Side-chain swaps in an antibody Fv against CcmL

The target is the carbon dioxide concentrating mechanism protein CcmL from Eubacteriales.

Target sequence: MLLGQVAGKVWATKKSPALTGQAFLTVRVGERLLVCADCVGAGEGETVLVATGGAARVAAGAELPIDAAIVGILDES

Starting Fv, with each chain numbered sequentially: VH: EVQLVESGGGLVKPGGSLKLSCAASGFTFGDYFMSWVRQSPEKRLEWVAEVTAFAGSTYYPDTLTGRFTISRDNAKNTLYLEMTSLRSEDTAMYYCASSDDTRSYWGQGTLVTVSA VL: DIVMTQSPSSLAVSVGEKVTMSCRSSQSSSYSSLLRLLIAWFQQKPGQSPKMLIYWGSNRASGVPDRFTGSGSGTDFTLTISSVQAEDLAVYYCKQNFSTYTFGGGTKLEIK

Predicted complex (target, then binder):
């Protein structure tokens, strides 16, 4: 599990069929910039929890060729 | 069964180079993040490199100053660590690890000794 | 600089006793109730490589006995062994996932 901030949206002219309908956001984790499947409808600037590897695929779809998924949005409360 | 077998360790002089290999079996190698973690003679654990499964992105701690390069060959189920400009403080057991948030597989390690 | 401080550095207990060891992060955050999710615990038995015990602060990895419990809040995290067994002789490491991965210095558990 990583903690980061949504940096922007990912747009592609073409996607593989396995990725159709999946939203992707970029998330900044320190100096890293990760492309994450968005499972929760996160917006730019929000602080998010990111599942990685197999846990990302459990959250977003077992057959997706992804490294990371946004699984939570954090509020400062 | 999951197996990770490191090789390529040995004795090198300061300023030397080594390339470590890790042969993986018993799991779908291309689906896992792969890492190198080292353990000093004082038993301190230090993460030294990571490569992601699909994007192939690489990450390193700032303290290694770009001397180490991680790479993977998914066709051969093999992970590599290229080490250059080796120093005495790089003396450690180097473990190959496959991991995600909920699972972590480790090899038995390969010893790197940096000594004049 | 994130530092993970583990305490005690070592302890010795008898079989059946309860053990609690701690891990403290130097990182502070307004999200303190959720920082536990960045924590994993590892067990390293003599002559072996580390094995994951706990992920996301409180979830047991596959095959880990129920006597191992991870907990914590804020910057203070604990691993508890409810009834120590002889096979629990090991060094225990915490690890925190921020922008990098940081291990604590370890807690050595010895059996009397």
């Amino acid at each position: 599990m990583l903690l980061g901030q949504v940096a922007g949206k990912v747009w592609a002219t073409k996607k593989s069929p396995a990725l159709t309908g999946q939203a992707f956001l970029t998330v900044r984790v320190g100096e890293r910039l990760l492309v994450c499947a968005d499972c929760v409808g996160a917006g730019e600037g929000e602080t998010v929890l990111v599942a990685t590897g197999g846990a990302a695929r459990v959250a977003a779809g077992a057959e997706l060729p992804i490294d990371a998924a946004i699984v939570g949005i954090l509020d400062e409360s | 069964e999951v197996q990770l077998v490191e090789s390529g360790g040995g004795l090198v002089k300061p300023g030397g180079s080594l390339k470590l290999s890790c042969a993986a079996s018993g799991f779908t190698f291309g689906d896992y993040f792969m890492s190198w973690v080292r353990q000093s003679p004082e038993k301190r654990l230090e993460w030294v490199a990571e490569v992601t499964a699909f994007a192939g992105s690489t990450y390193y701690p700032d303290t290694l100053t770009g001397r180490f390069t991680i790479s993977r060959d998914n066709a051969k189920n093999t992970l590599y660590l290229e080490m250059t400009s080796l120093r005495s403080e790089d003396t450690a057991m180097y473990y190959c690890a496959s991991s995600d948030d909920t699972r972590s597989y480790w090899g038995q390690g390969t010893l790197v000794t940096v000594s004049a | 600089d994130i530092v993970m401080t583990q305490s005690p550095s070592s302890l010795a207990v008898s079989v059946g006793e309860k053990v609690t060891m701690s891990c403290r992060s130097s990182q502070s955050s307004s999200y303190s109730s959720l920082l536990r999710l960045l924590i994993a615990w590892f067990q390293q038995k003599p002559g072996q490589s580390p094995k994951m015990l706990i992920y996301w602060g409180s979830n047991r990895a596959s095959g880990v006995p129920d006597r191992f419990t991870g907990s914590g809040s804020g910057t203070d995290f604990t691993l508890t062994i409810s009834s120590v067994q002889a096979e629990d002789l090991a060094v225990y490491y915490c690890k925190q996932n921020f922008s990098t991965y940081t291990f604590g210095g370890g807690t050595k558990l010895e059996i009397k």

All structures and outcomes here are computed predictions, not measurements.

The first trial is heavy Phe54Lys. In CDR-H2, the phenylalanine lies against target Pro65, Ile66 and Asp67, and its backbone hydrogen-bonds to Asp67. The predicted effect is negative, so the starting Fv remains the working design. The variant cannot be placed reliably on the target. A flexible, charged chain probably covers the nonpolar proline and isoleucine poorly, even with an aspartate nearby.

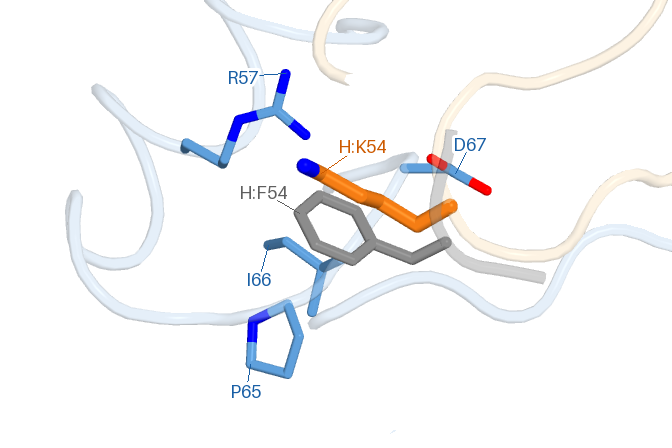
Heavy Phe54Lys, with the old side chain in gray, the new one in orange, and target Arg57, Pro65, Ile66 and Asp67 in blue. Each close-up shows one of several predicted models, with close polar atoms joined by dashes; some don't hold up in repeat predictions, and the text doesn't count them.

Light Thr100Asn changes a CDR-L3 residue that only grazes target Arg32. The predicted effect is neutral, and the swap is dropped. The asparagine finds no steady partner, while light Asn97 gains contact with target Leu2 and heavy Asp101 loses its packing against target Thr52. The position seems peripheral.

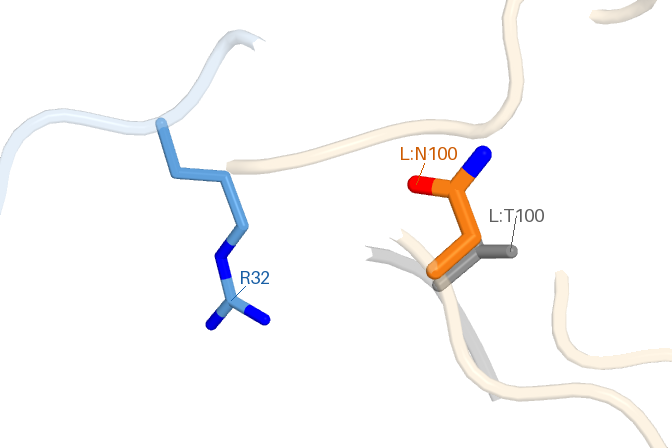
Light Thr100Asn beside target Arg32.

The next trial combines heavy Phe33Asn, Phe54Leu and Ala55Lys with light Ser99Asp. Heavy Phe33, in CDR-H1, rests on target Thr52, Gly53 and Asp67. Heavy Phe54 covers the target's Pro65 to Asp67 loop, and the heavy Ala55 backbone bonds to that aspartate. Light Ser99 brushes target Val29, Gly30 and Arg32. Together they have a strongly negative predicted effect, and none is kept. No dependable pose emerges. Removing two rings around target Asp67 is a plausible cause, but no single swap can be blamed.

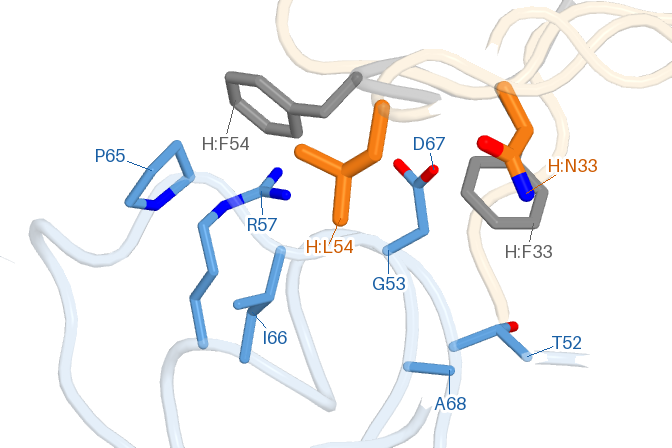
Heavy Phe54Leu and Phe33Asn laid onto the earlier design's pose, with target Thr52, Gly53, Arg57 and Pro65 to Ala68.

Heavy Asp31Gln and Phe54Tyr then come together with light Ser30Asp and Leu37Asn. The heavy Asp31 backbone bonds to target Arg57, and heavy Phe54 sits on the target's Pro65 loop. In CDR-L1, Ser30 just reaches target Glu76, and Leu37 skims target Met1 and Leu49. The predicted effect is negative, and the set is discarded. The pose is again uncertain, so contacts cannot explain the result, though an acid near target Glu76 could be unfavorable.

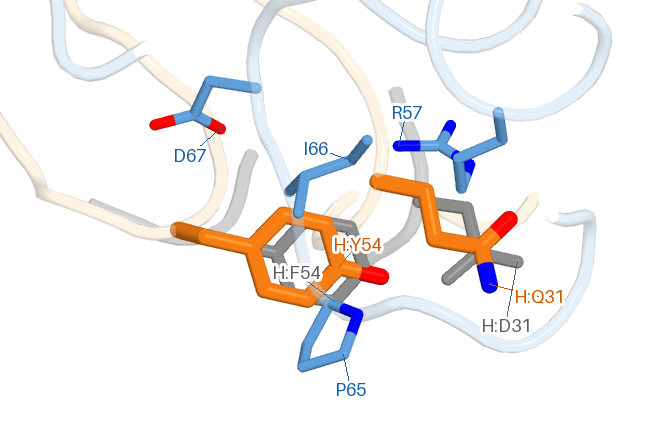
Heavy Phe54Tyr and Asp31Gln with target Arg57, Pro65, Ile66 and Asp67.

Heavy Phe54Val puts a small branched side chain where the ring meets target Pro65, Ile66 and Asp67. This is neutral in the prediction, and phenylalanine stays. Valine reaches the same residues and keeps the backbone bond, although heavy Asp101 loses its packing on target Thr52. A ring is apparently not essential in this setting.

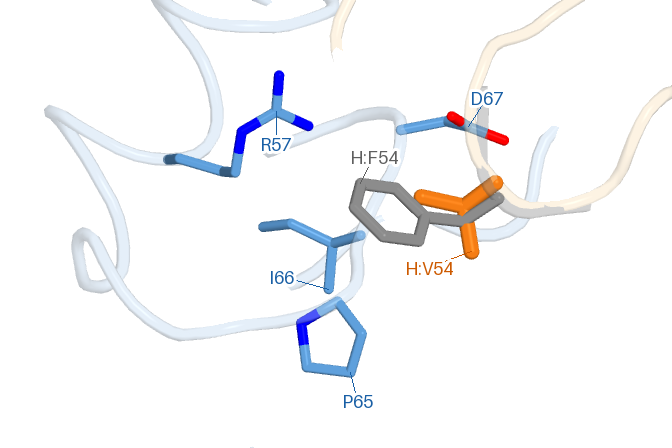
Heavy Phe54Val against target Arg57, Pro65, Ile66 and Asp67.

Light Leu34Ala shortens a CDR-L1 side chain that leans on target Leu74. Here the predicted effect is positive, and the swap enters the working design. Alanine still touches target Leu74, so the contacts do not explain the gain. Perhaps a methyl group simply fits the space more easily.

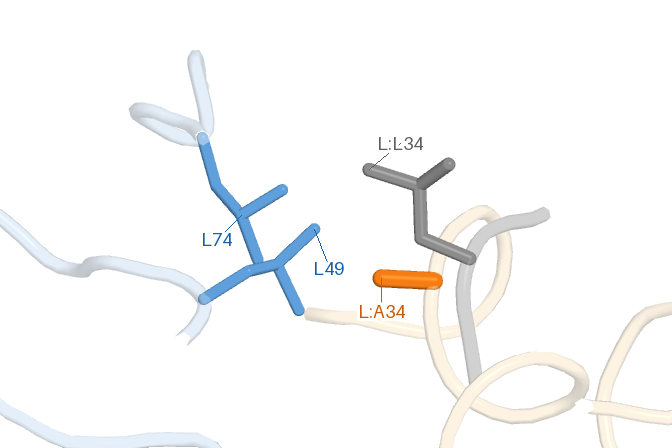
Light Leu34Ala near target Leu49 and Leu74.

Heavy Asp31Lys reverses the charge of the CDR-H1 residue whose backbone bonds to target Arg57. With a neutral predicted effect, it is not carried forward. Lysine makes the same bond, and a main-chain contact probably cares little which side chain is attached.

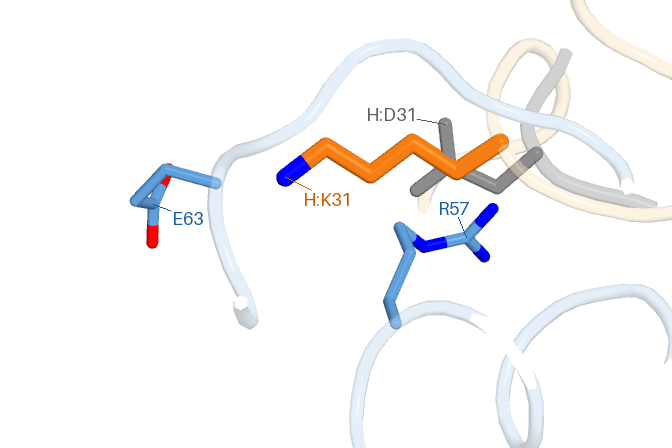
Heavy Asp31Lys with target Arg57 and Glu63.

Light Phe98Asp replaces a CDR-L3 ring that sits against target Leu3. The predicted effect is positive, and the working design takes the aspartate. It only brushes target Leu2 and Val29, but its surroundings shift. Light Ser30 now packs against target Glu76, light Ser99 meets target Val29, and light Tyr31 trades target Leu3 for Asp75. Removing the ring may let the light-chain loops settle more closely.

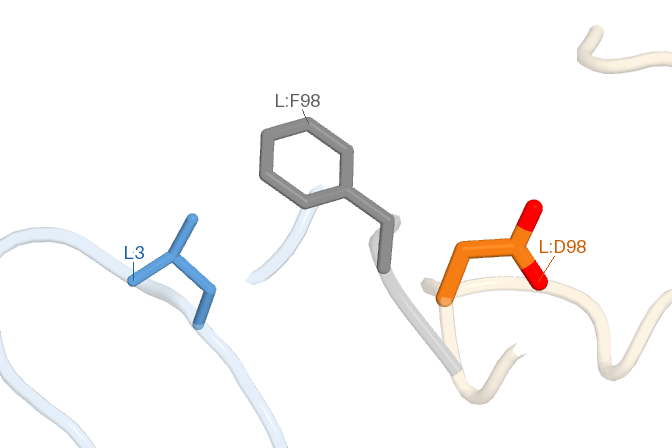
Light Phe98Asp beside target Leu3.

Light Leu37Ser alters a residue that now nestles against target Met1 and Leu49. Its predicted effect is negative, so leucine is retained. Serine hardly reaches either partner. Light Ser30 also loses its hydrogen bond and packing with target Glu76, and light Tyr31 its contact with target Asp75. This nonpolar patch seems to need a side chain large enough to cover it.

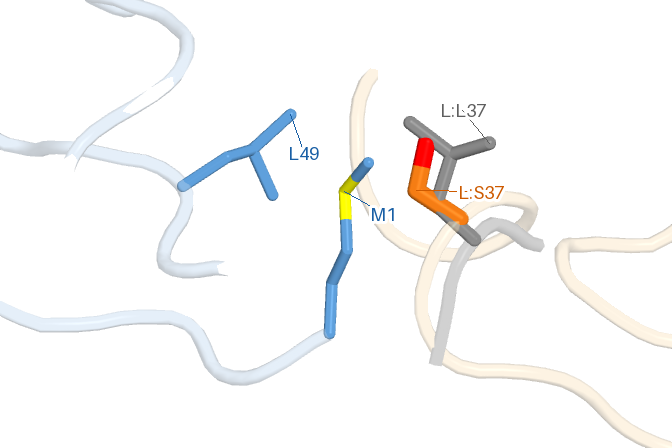
Light Leu37Ser with target Met1 and Leu49.

Heavy Phe54Leu is tried alone, at a point where the ring touches target Arg57 as well as Pro65, Ile66 and Asp67. The predicted effect is strongly negative, and the swap is rejected. Leucine holds the loop contacts and backbone bond but misses Arg57. Heavy Thr52 stops packing against target Asp67 and light Ser30 lets go of target Glu76, although light Tyr101 gains target Leu2. Since the smaller valine was tolerated earlier, leucine's shape is a likelier problem than its size.

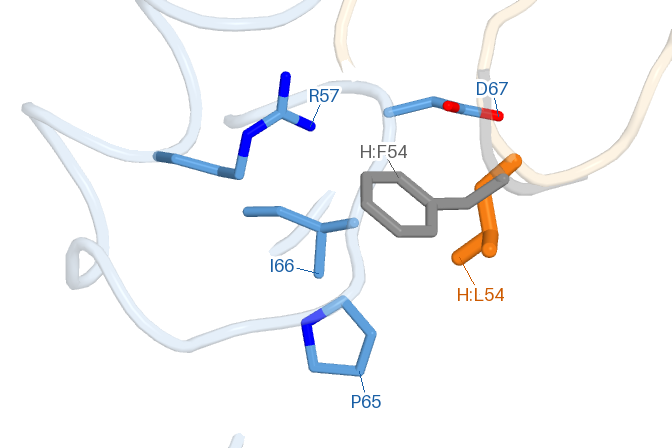
Heavy Phe54Leu against target Arg57, Pro65, Ile66 and Asp67.

Heavy Ala55Leu enlarges a CDR-H2 residue that offers just a backbone bond to target Asp67. The predicted effect is neutral, leaving the working design as it is. Leucine keeps the bond and packs against target Val35 and Asp67, while heavy Trp47 meets target Arg32. Losses may offset this, since heavy Phe54 no longer packs against target Asp67 and light Ser30 loses its bond to target Glu76.

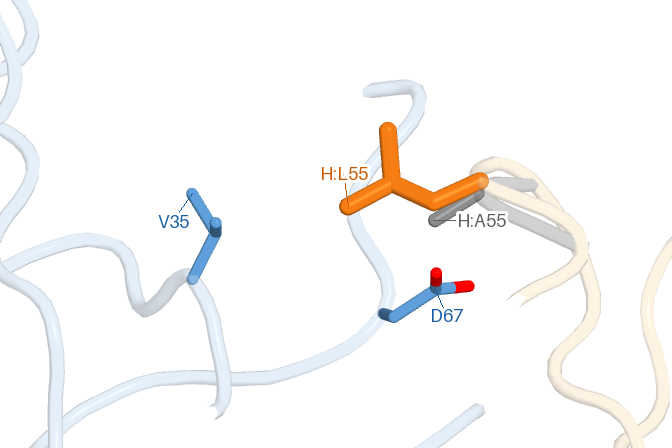
Heavy Ala55Leu with target Val35 and Asp67.

Heavy Asp31Lys returns on the current working design, where the aspartate's backbone still bonds to target Arg57. Again the prediction is neutral and the swap is set aside. The bond persists, with no new contact.

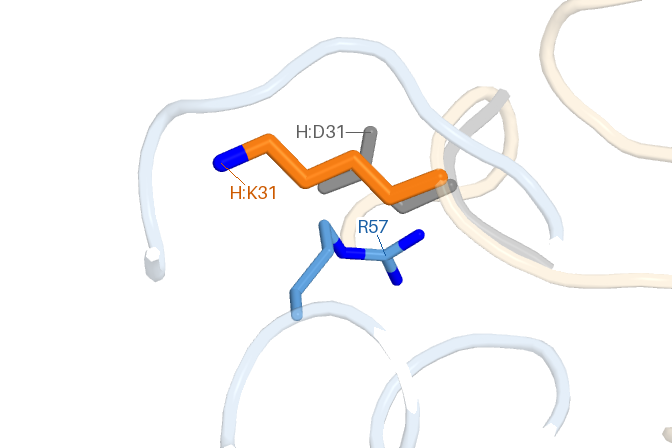
Heavy Asp31Lys beside target Arg57.

Heavy Asp31Gln puts an uncharged amide at that same backbone contact with target Arg57. It too has a neutral predicted effect and is not kept. The bond survives with an acid, a base or an amide here, suggesting that the side chain contributes little.

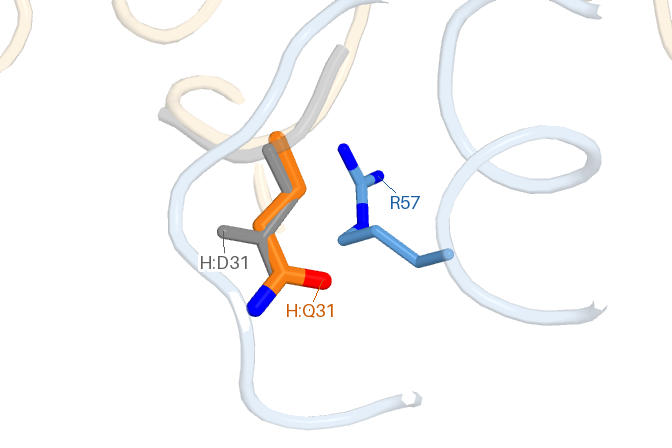
Heavy Asp31Gln beside target Arg57.

Another trial joins heavy Asp31Lys, Phe33Trp and Ala55Leu with light Ser30Lys. Beforehand, the backbones of heavy Asp31 and Ala55 bond to target Arg57 and Asp67 respectively. Heavy Phe33 covers target Thr52, Gly53 and Asp67, and light Ser30 touches and hydrogen-bonds to target Glu76. The predicted effect is positive, and all four swaps pass into the working design.

Heavy Trp33 packs against target Thr52 and Asp67 and bonds to the Asp67 backbone, presumably through the indole NH that phenylalanine lacks. Light Lys30 forms a salt bridge with target Glu76. Heavy Lys31 and Leu55 keep their backbone bonds, and the leucine adds target Val35. Nearby, heavy Trp47 meets target Arg32 and heavy Tyr59 bonds to the backbone of target Leu33, while heavy Phe54 loses target Arg57 and light Tyr31 loses target Asp75. The swaps at heavy 31 and 55 were neutral alone, which points toward heavy Trp33 or light Lys30, but neither is isolated and the swaps may cooperate.

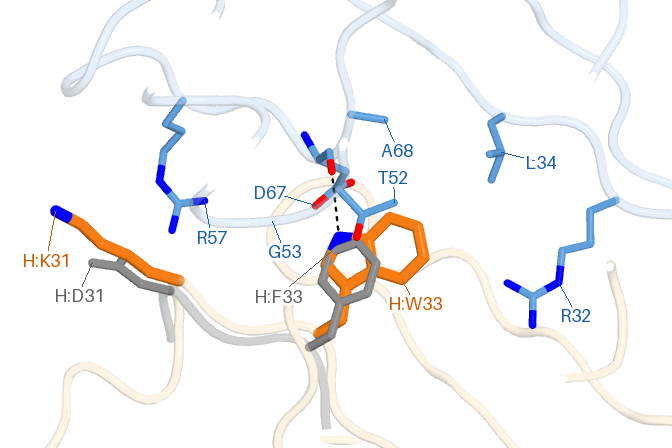
Heavy Phe33Trp and Asp31Lys among target Arg32, Leu34, Thr52, Gly53, Arg57, Asp67 and Ala68.

Heavy Lys31Asp restores the original residue where the lysine backbone bonds to target Arg57. The reversal is predicted to be neutral, and lysine stays. Aspartate makes the same bond, so the preceding gain does not appear to depend on this lysine.

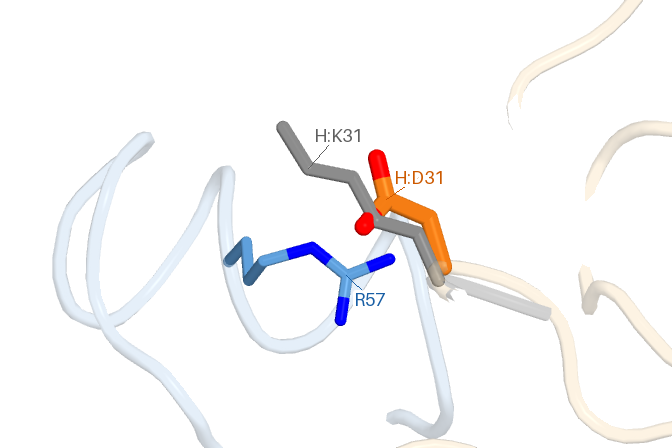
Heavy Lys31Asp beside target Arg57.

Heavy Phe54Leu is now tried alongside heavy Trp33, with the phenyl ring lying on target Pro65, Ile66 and Asp67. A negative predicted effect leaves phenylalanine in place. Leucine keeps the backbone bond but packs only against Pro65, and heavy Thr52 again loses its packing on target Asp67. Heavy Lys31, heavy Trp33 and light Tyr101 gain packing on target Arg57, Leu34 and Leu2 respectively, but this apparently cannot make up for a poorer fit on the loop.

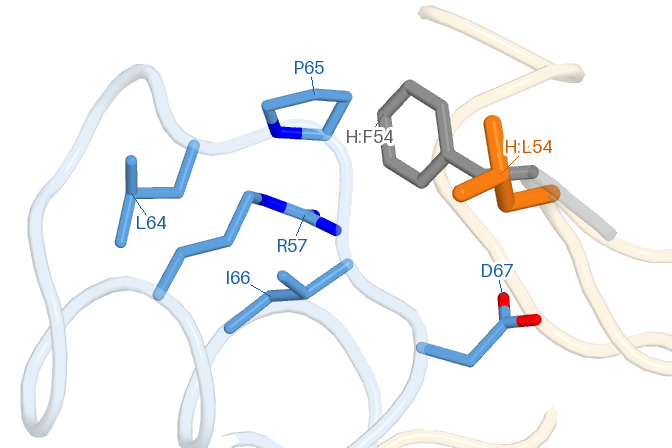
Heavy Phe54Leu with target Arg57 and Leu64 to Asp67.

Light Leu37His brings a polar ring to the position touching target Met1 and Leu49. The predicted effect is neutral, and the working design keeps leucine. Histidine holds both contacts and adds a bond between its backbone and that of target Met1, while light Tyr101 reaches target Leu2. Unlike serine, it is probably bulky enough to cover the patch.

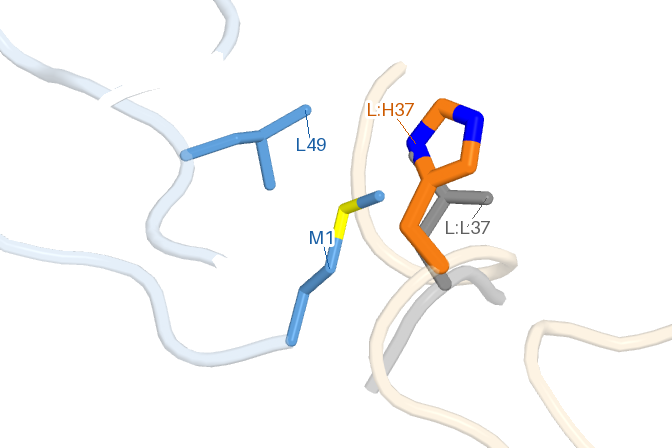
Light Leu37His with target Met1 and Leu49.

The best design overall carries heavy Asp31Lys, Phe33Trp and Ala55Leu with light Ser30Lys, Leu34Ala and Phe98Asp. Relative to the start, their predicted effect is strongly positive, and the interface is modelled with confidence.

Final Fv: VH: EVQLVESGGGLVKPGGSLKLSCAASGFTFGKYWMSWVRQSPEKRLEWVAEVTAFLGSTYYPDTLTGRFTISRDNAKNTLYLEMTSLRSEDTAMYYCASSDDTRSYWGQGTLVTVSA VL: DIVMTQSPSSLAVSVGEKVTMSCRSSQSSKYSSALRLLIAWFQQKPGQSPKMLIYWGSNRASGVPDRFTGSGSGTDFTLTISSVQAEDLAVYYCKQNDSTYTFGGGTKLEIK

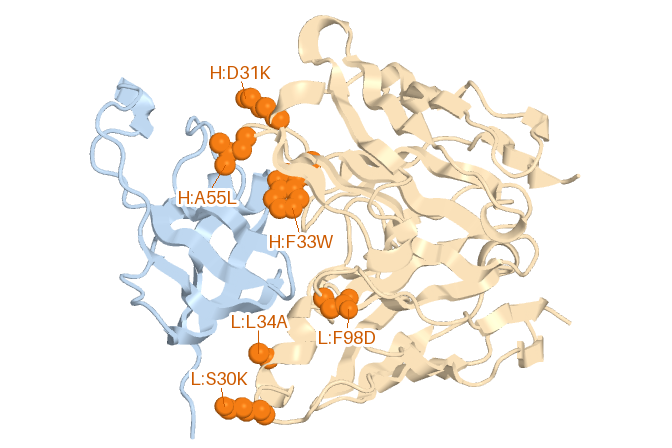
The whole final complex, with the target in pale blue, the binder in pale orange, and side chains that differ from the start as orange spheres.

Against this target, the predictions favor a heavy chain that surrounds target Asp67 with hydrogen bonds from heavy Thr52 and the backbone of heavy 53 to 55. Beside them they favor phenylalanine at heavy 54, with valine tolerated in the starting design, and tryptophan at heavy 33, though only as part of a combination. Heavy 55 accepts alanine or leucine, and heavy 31 is indifferent among the residues tried. Other modelled anchors were never varied: heavy Glu50, heavy Tyr59 and light Tyr101 on target Arg32, heavy Asp101 on target Met1 and Thr52, and light Tyr31 on target Thr47 and Glu76.

On the light chain, the predictions favor a small alanine at 34, aspartate over phenylalanine at 98, and the bulk of leucine or histidine at 37 to cover target Met1 and Leu49. Lysine at light 30 complements target Glu76, again with support only from a combination. The swaps they argue against are lysine or leucine at heavy 54 and a short polar residue such as serine at light 37.